The target was a ComEA family DNA-binding protein from Pseudomonadota.

Target sequence: MRKRLRVLLACFALSGLVQADALVNINSASRQQLESVKGIGPKKAQAIIEYRQKHGKFKSVDELDKVAGFGKKGVEQLRARLTVEDPAGVPPAPSAIHGCYSC

Starting nanobody, numbered sequentially along the chain: QVQLVESGGGLVQAGGSLRLSCAASGSDIHDYTMGWYRQAPGKQRELVAAITSDGEIYYADSVKGRFTLSRDNAKNTVYLQMNSLKPEDTAVYYCNVTDSRRYWGQGTQVTVSS

Predicted starting complex, target first:
């Protein structure tokens, strides 16, 4: 019983979701991460997930205009907060394992 | 290919100011969103300020009232005036140009000492 309560408290400690202006990848984001973006509510978040499940990964943020509830103006406003691929600013350490295959 | 030339980073005391510049060049710069993002160690890259091709400007809540983004369309250049700097603003600042793809600068370090 007490160990389950500690696990619940540790889940609260994962408030890393507080980074409100983080660039969100619409191809990999959870529903909850999508809902954290200003202008994306529960219905829009679900629509994004359903679209990528049916049609595959988004090739650009602009493809959102094909998703129910998104218009051209809304997509333009979201472009600064969304991406379809993570930035290449990851430190070399993880890439060194992947990029050097037997150096 | 789009090239981005960033300048203006450095070390500054808390309460101080810096001005960042980003000039974009390339044959395919037409209807772009330009702006600044920042990344501190252990954090995700986050929006600081961006301007759309039609001139709408978006700021992160953490920088509103302290930072001002401006654009010189003739030079394809954006400027970020950073005032009232705090230690929490310490990060690598990346210029970004977005059209169908995202283009990133190499980044410039901003360090705010207390």
């Amino acid at each position: 019983m007490r160990k389950r309560l500690r696990v619940l408290l540790a889940c609260f400690a994962l408030s890393g979701l507080v980074q409100a202006d983080a660039l969100v990848n619409i191809n990999s984001a959870s529903r909850q991460q999508l809902e954290s973006v200003k202008g994306i509510g529960p219905k829009k978040a679900q629509a994004i997930i359903e679209y990528r499940q049916k049609h595959g990964k988004f090739k650009s943020v602009d493809e959102l205009d094909k998703v129910a509830g998104f218009g051209k103006k809304g997509v333009e406003q979201l472009r600064a907060r969304l991406t379809v691929e993570d930035p290449a600013g990851v430190p070399p350490a993880p890439s060194a394992i992947h990029g050097c295959y037997s150096c | 290919q789009v090239q981005l030339v960033e300048s203006g980073g450095g070390l500054v005391q808390a309460g101080g100011s810096l001005r960042l510049s980003c000039a974009a060049s390339g044959s395919d710069i037409h209807d772009y969103t330009m702006g600044w993002y920042r990344q501190a160690p252990g954090k995700q890259r986050e929006l600081v300020a961006a301007i759309t091709s039609d001139g709408e400007i978006y700021y992160a809540d953490s920088v509103k009232g302290r930072f001002t983004l401006s654009r010189d369309n003739a030079k394809n250049t954006v400027y970020l005036q950073m005032n009232s700097l705090k230690p929490e603003d310490t990060a690598v600042y990346y210029c970004n140009v977005t059209d169908s793809r995202r283009y990133w600068g190499q980044g410039t370090q901003v360090t705010v000492s207390s």

All structures and changes in binding were predicted by computation, and none was confirmed by measurement.

## Mutant 1: Tyr58Asp

Tyr58Asp, in the binder's CDR2, appeared in the predictions to improve binding. The tyrosine had rested against the target's Gln77, whereas the aspartate formed a salt bridge with the target's Arg81. The binder's Glu56 also gained a hydrogen bond to Gln77. A carboxylate probably suited this basic patch better than an aromatic ring did, and the mutation was carried forward.

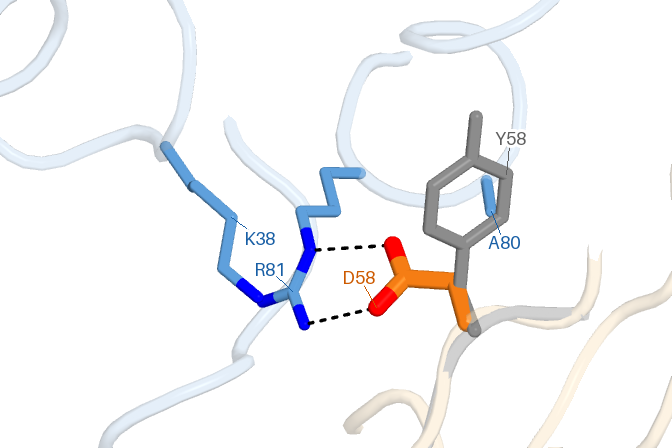
Tyr58Asp near the target's Lys38, Ala80 and Arg81, with the old side chain (overlaid on the new pose) gray, the new one orange and target residues blue. Throughout, dashed lines are the polar contacts of just the one model drawn; a bond that most other predictions lack is treated as absent in the text.

## Mutant 2: Met34Thr and Glu56Asp

With Met34Thr and Glu56Asp, the binder's engagement with the target was predicted to be enhanced. Position 34, in CDR1, made no stable contact before or after. In CDR2, Glu56 had hydrogen-bonded to the target's Gln77, while the shorter Asp56 paired with the target's Lys73. The gain could not be assigned to either mutation, and both were kept.

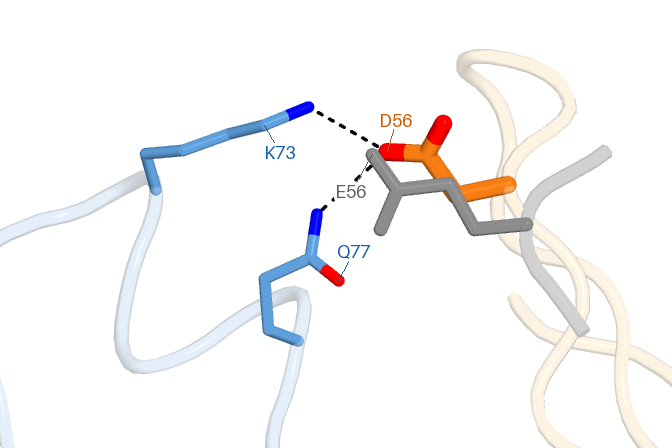
Glu56Asp beside the target's Lys73 and Gln77.

## Mutant 3: Thr52Ser and Asp56His

The mutant carrying Thr52Ser and Asp56His was set against the best design so far, and its predicted binding was about the same. In CDR2, Thr52 had lain against the target's Glu76, which serine only grazed. His56 gave up the salt bridge to the target's Lys73 and found no lasting partner, suggesting that this bridge was dispensable. Neither mutation was kept.

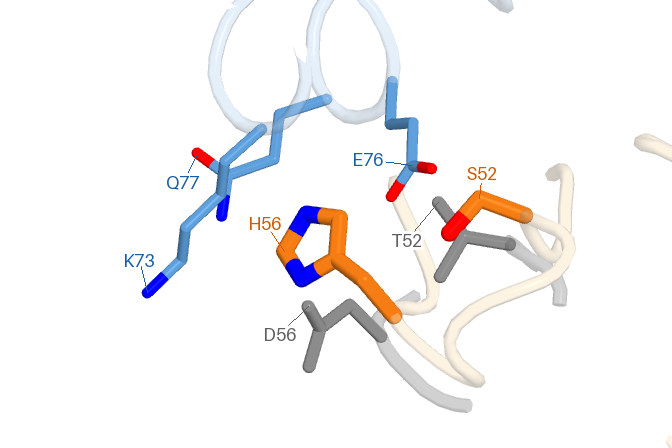
Asp56His and Thr52Ser near the target's Lys73, Glu76 and Gln77.

## Mutant 4: Asp58Tyr and Asp99Gly

When introduced together, Asp58Tyr and Asp99Gly severely impaired predicted binding. The mutant could not be placed reliably on the target, so its contacts were unknown. Restoring tyrosine removed the charge that had paired with the target's Arg81. Asp99, in CDR3, had only brushed the target's Asp62 and Arg79, but glycine may have loosened the loop. Either could have contributed, and both were discarded.

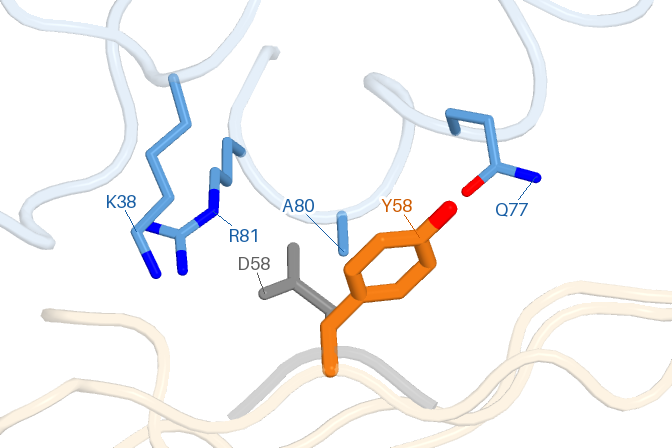
Asp58Tyr, overlaid on the earlier design's pose, near the target's Lys38, Gln77, Ala80 and Arg81.

## Mutant 5: Ser53Thr and Thr98Ser

Given Ser53Thr and Thr98Ser, the mutant was expected to surpass the best design so far. In CDR2, position 53 lost its hydrogen bond to the target's Glu76, but the binder's Asp54 also ceased to sit close to that like charge. In CDR3, Ser98 lay against the target's Arg79 as threonine had, and neighbouring Asp99 gained a backbone hydrogen bond to it. Reduced repulsion and a better-seated CDR3 were both plausible explanations. The pair was carried forward.

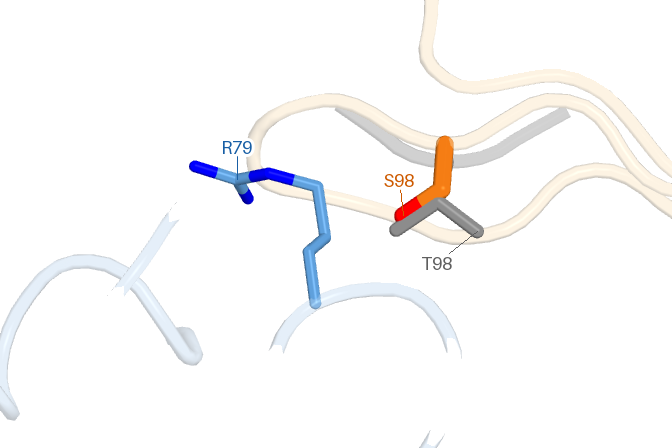
Thr98Ser beside the target's Arg79.

## Mutant 6: Tyr59Val and Ser98Arg

The computed consequence of Tyr59Val and Ser98Arg was greatly weakened binding. Position 59, in CDR2, remained at the margin of the interface. Arg98 lost serine's contact with the target's Arg79, plausibly because a long, positive side chain fitted poorly beside another arginine. The binder's Asp99 and Arg102 lost their hydrogen bonds to Arg79, and Arg102 left the target's Leu23. The binder's Glu46 also approached the like-charged Asp21. New contacts from Thr33 and Thr52 to the target's Glu76 did not compensate, and the mutant was dropped.

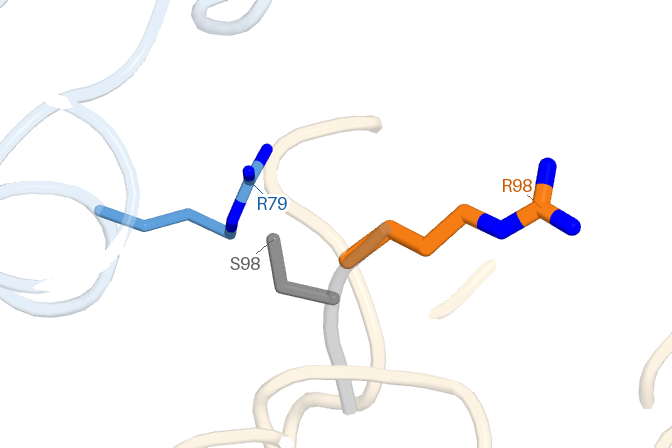
Ser98Arg beside the target's Arg79.

## Mutant 7: Arg102Asn

Arg102Asn, in CDR3, appeared to impair binding in the model. Arginine had lain along the target's Leu23 and hydrogen-bonded to the backbone of Arg79 and Leu82. Asparagine, probably too short to do either, only skimmed the target's Thr83. Despite a new backbone hydrogen bond from the binder's Tyr59 to the target's Arg81, the mutation was rejected.

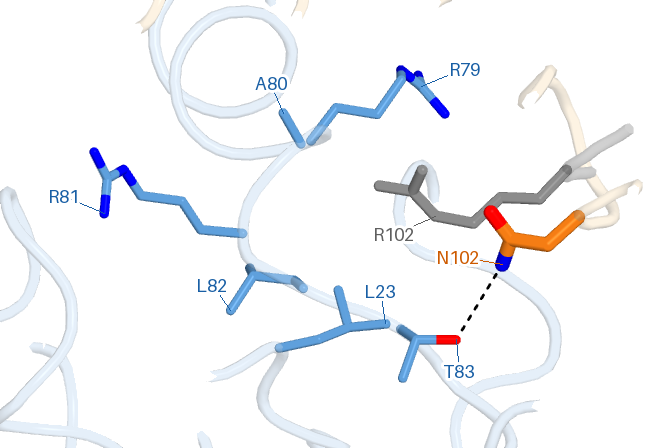
Arg102Asn near the target's Leu23 and the stretch from Arg79 to Thr83.

## Mutant 8: Asp99Thr and Ser100Gln

With Asp99Thr and Ser100Gln in CDR3, engagement was predicted to be preserved. Thr99 lost the backbone hydrogen bond to the target's Arg79. Ser100 had lightly touched the target's Ser60, Asp62 and Arg79, and glutamine grazed only Ser60. A backbone hydrogen bond gained between the binder's Tyr59 and the target's Arg81 may have offset these losses. The pair was not kept.

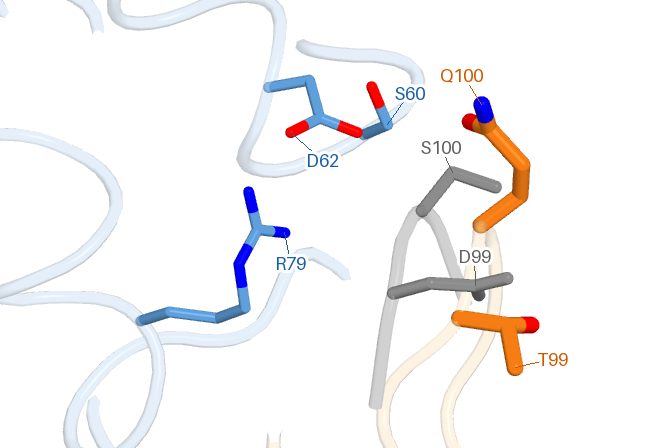
Ser100Gln and Asp99Thr near the target's Ser60, Asp62 and Arg79.

## Mutant 9: Asp56Glu

The Asp56Glu mutant was compared with the best design so far, and its modelled binding was indistinguishable. Aspartate had by now been making both a salt bridge to the target's Lys73 and a hydrogen bond to Gln77, whereas glutamate merely brushed Gln77. As with histidine, losing these contacts cost little, which cast doubt on the salt bridge as the reason for the gain in mutant 2. Asp56 stayed.

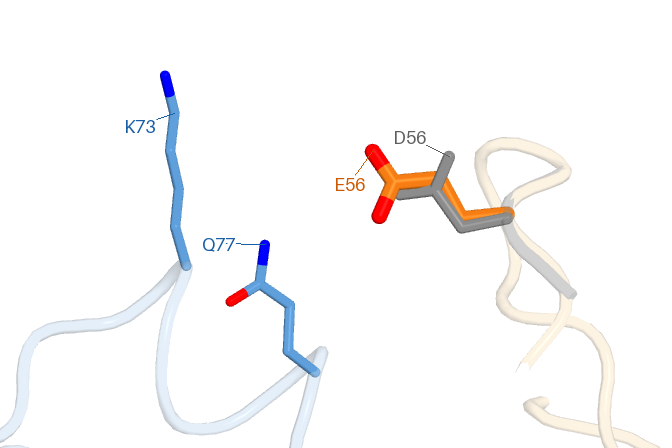
Asp56Glu beside the target's Lys73 and Gln77.

## Mutant 10: Tyr59Val

Introduced alone, Tyr59Val had no appreciable effect on predicted binding. Both side chains made only glancing contact with the target's Lys38 and Arg81. This pointed to Ser98Arg as the likely source of the loss in mutant 6. Tyr59 was retained.

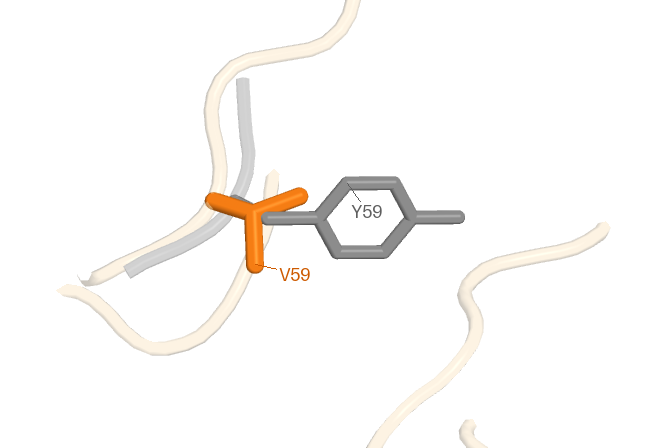
Tyr59Val, with no target residue close enough to be drawn.

## Mutant 11: Thr52Ser and Arg102Gly

Given Thr52Ser and Arg102Gly, the mutant was expected to fall far short of the best design so far. No dependable model of the complex emerged. Thr52 had only grazed the target's Glu76, and serine had been tolerated there in mutant 3. Suspicion therefore fell on Gly102, which had no side chain to reach the target's Leu23 or the backbone of Arg79 and Leu82. Both mutations were dropped.

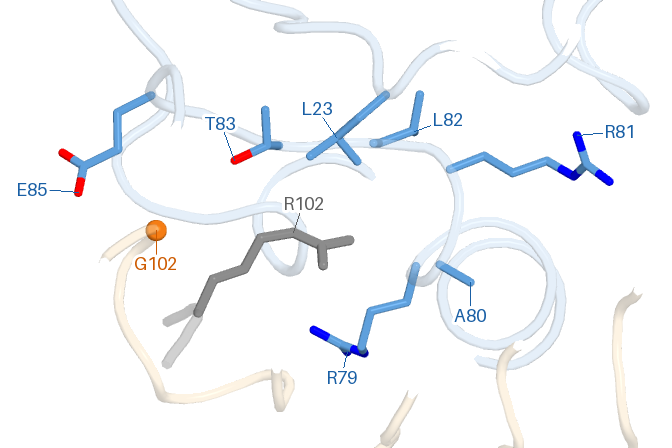
Arg102Gly, overlaid on the earlier design's pose, near the target's Leu23, Arg79 and Leu82.

## Mutant 12: Asp54Trp and Arg102Ser

The predicted consequence of Asp54Trp and Arg102Ser was much weaker binding. In CDR2, tryptophan replaced a salt bridge to the target's Lys73 with packing against Lys73 and Glu76. Ser102 held no stable contact, and the binder's Trp104 came off the target's Pro87. Hydrogen bonds from the binder's Thr33 to Glu76 and Arg79, and packing of Tyr37 against Leu23, did not make up the difference. Losing Arg102 probably mattered, though the tryptophan's share was unknown. Neither mutation was kept.

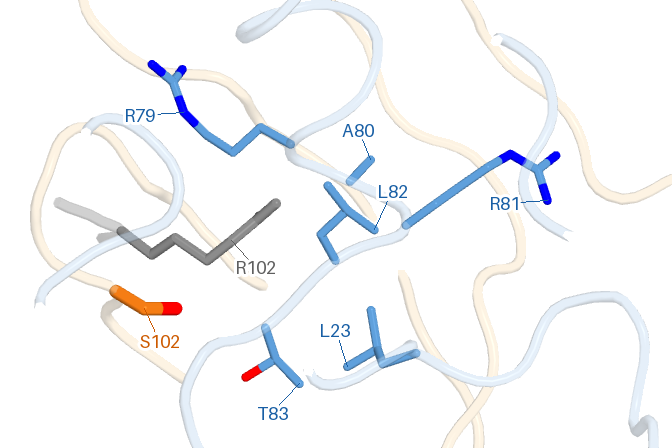
Arg102Ser near the target's Leu23 and the stretch from Arg79 to Thr83.

## Mutant 13: Asp31Leu and Asp99Ser

Asp31Leu with Asp99Ser appeared to leave modelled binding unchanged. Position 31, in CDR1, had no steady partner in either form. Ser99 preserved the hydrogen bond to the target's Arg79, which used the binder's backbone and so did not need a carboxylate. The best design so far stood.

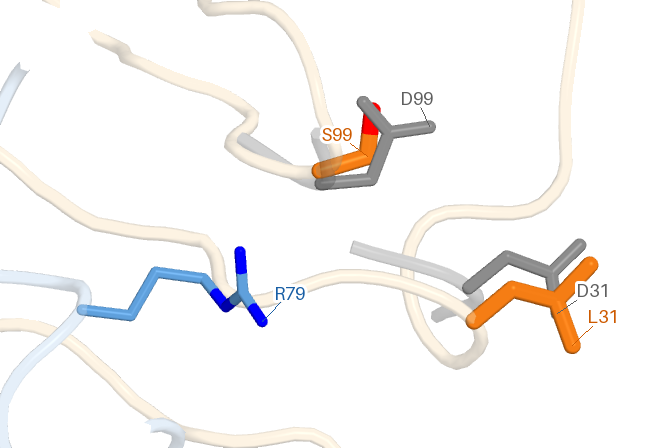
Asp99Ser and Asp31Leu, with the target's Arg79.

## Mutant 14: Thr33Ala and Asp56Glu

With Thr33Ala and Asp56Glu, engagement was predicted to be severely impaired. The mutant found no trustworthy placement on the target. Because Asp56Glu alone had been neutral, Thr33Ala in CDR1, or the combination, was the likely cause. Thr33 had only lightly touched the target's Glu76, Arg79 and Ala80, so its contacts did not explain so large a loss. The pair was discarded.

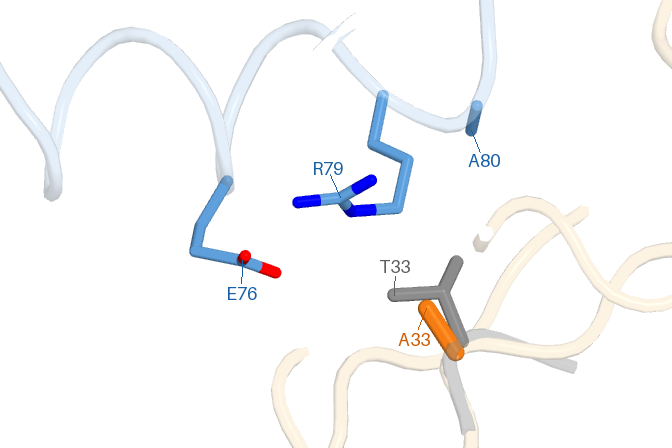
Thr33Ala, overlaid on the earlier design's pose, near the target's Glu76, Arg79 and Ala80.

## Mutant 15: Arg102Tyr

The Arg102Tyr mutant was set against the best design so far, and its computed binding was far inferior. Tyrosine settled against the target's Thr83 but reproduced none of arginine's contacts with Leu23, Arg79 and Leu82. The binder's Asp99 also lost its backbone hydrogen bond to Arg79. Bulk alone apparently could not replace a flexible chain tipped with several hydrogen-bond donors, and Arg102 stayed.

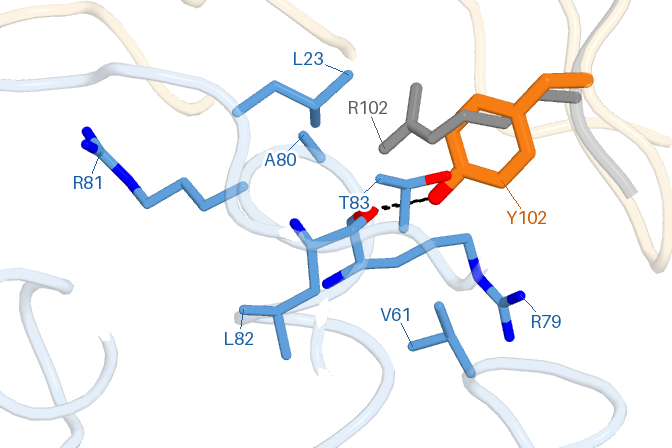
Arg102Tyr near the target's Leu23, Val61 and the stretch from Arg79 to Thr83.

## Mutant 16: Ser100His

When introduced into CDR3, Ser100His had no clear effect on predicted binding. Like serine, histidine only skimmed the target's Ser60, Asp62 and Arg79, suggesting a peripheral position with room to spare. It was not adopted.

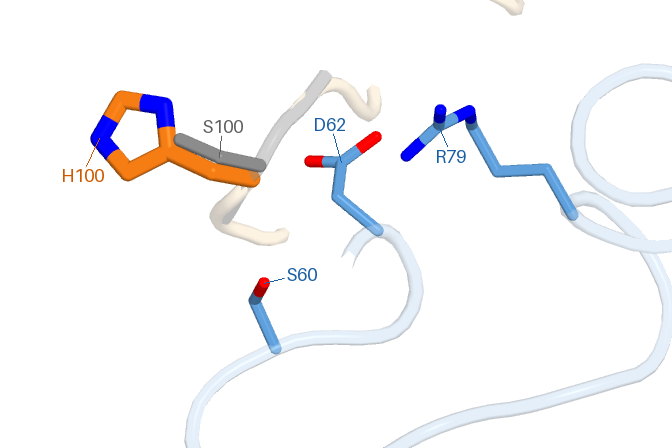
Ser100His near the target's Ser60, Asp62 and Arg79.

## Mutant 17: Asp54Glu

Given Asp54Glu, the mutant was expected to roughly equal the best design so far. Glutamate maintained the salt bridge to the target's Lys73, whose flexible side chain could presumably meet a carboxylate of either length. Asp54 was retained.

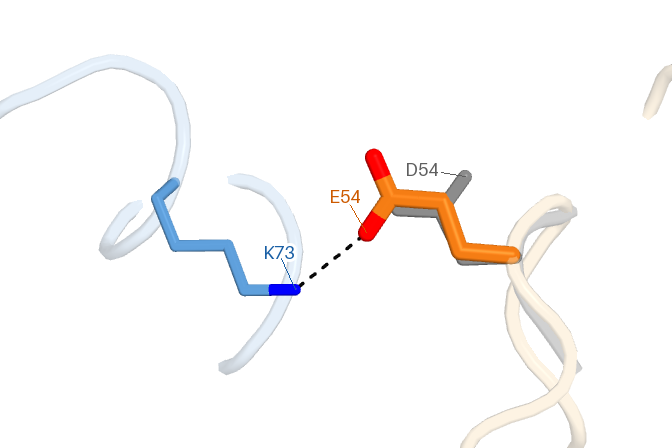
Asp54Glu beside the target's Lys73.

## What the predictions favored

The best design overall was mutant 5, carrying Met34Thr, Ser53Thr, Glu56Asp, Tyr58Asp and Thr98Ser. Its interface was confidently modelled, and its predicted binding was far better than that of the starting nanobody.

Final sequence: QVQLVESGGGLVQAGGSLRLSCAASGSDIHDYTTGWYRQAPGKQRELVAAITTDGDIDYADSVKGRFTLSRDNAKNTVYLQMNSLKPEDTAVYYCNVSDSRRYWGQGTQVTVSS

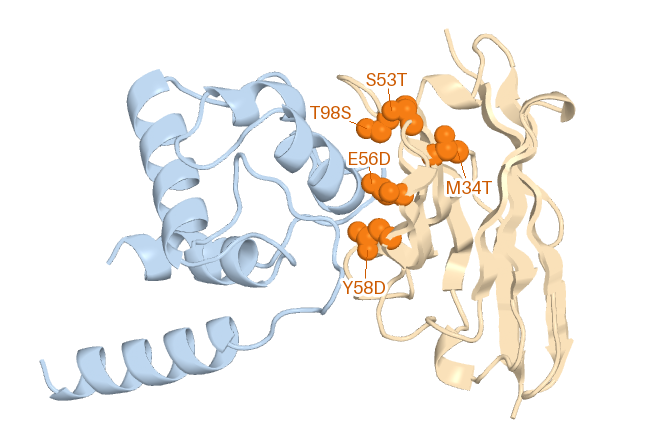
The whole final complex, with the target pale blue, the binder pale orange and side chains that differ from the start as orange spheres.

Much of the modelled interface lay on the binder's framework, which was never mutated. Arg45 and Leu47 paired backbone to backbone with the target's Leu23 and Asp21, Tyr37 hydrogen-bonded to the backbone of Ala80, and Trp104 packed against Leu23 and Pro87.

In CDR3, the predictions favored arginine at 102, covering the target's Leu23 and bonding to the backbone of Arg79 and Leu82. Every mutant that replaced it fared worse. They also favored a small residue at 98, against the target's Arg79.

In CDR2, they favored acidic side chains facing the target's basic residues, most clearly Asp58, which finally bridged both Lys38 and Arg81. Position 54 accepted either acid opposite Lys73, while 56 was more permissive. Binder positions 31, 52, 59, 99 and 100 tolerated the substitutions tried in at least one mutant, without gain.

The changes to avoid were replacing Arg102, placing arginine at 98 and, less certainly, trimming Thr33 to alanine or combining tyrosine at 58 with glycine at 99.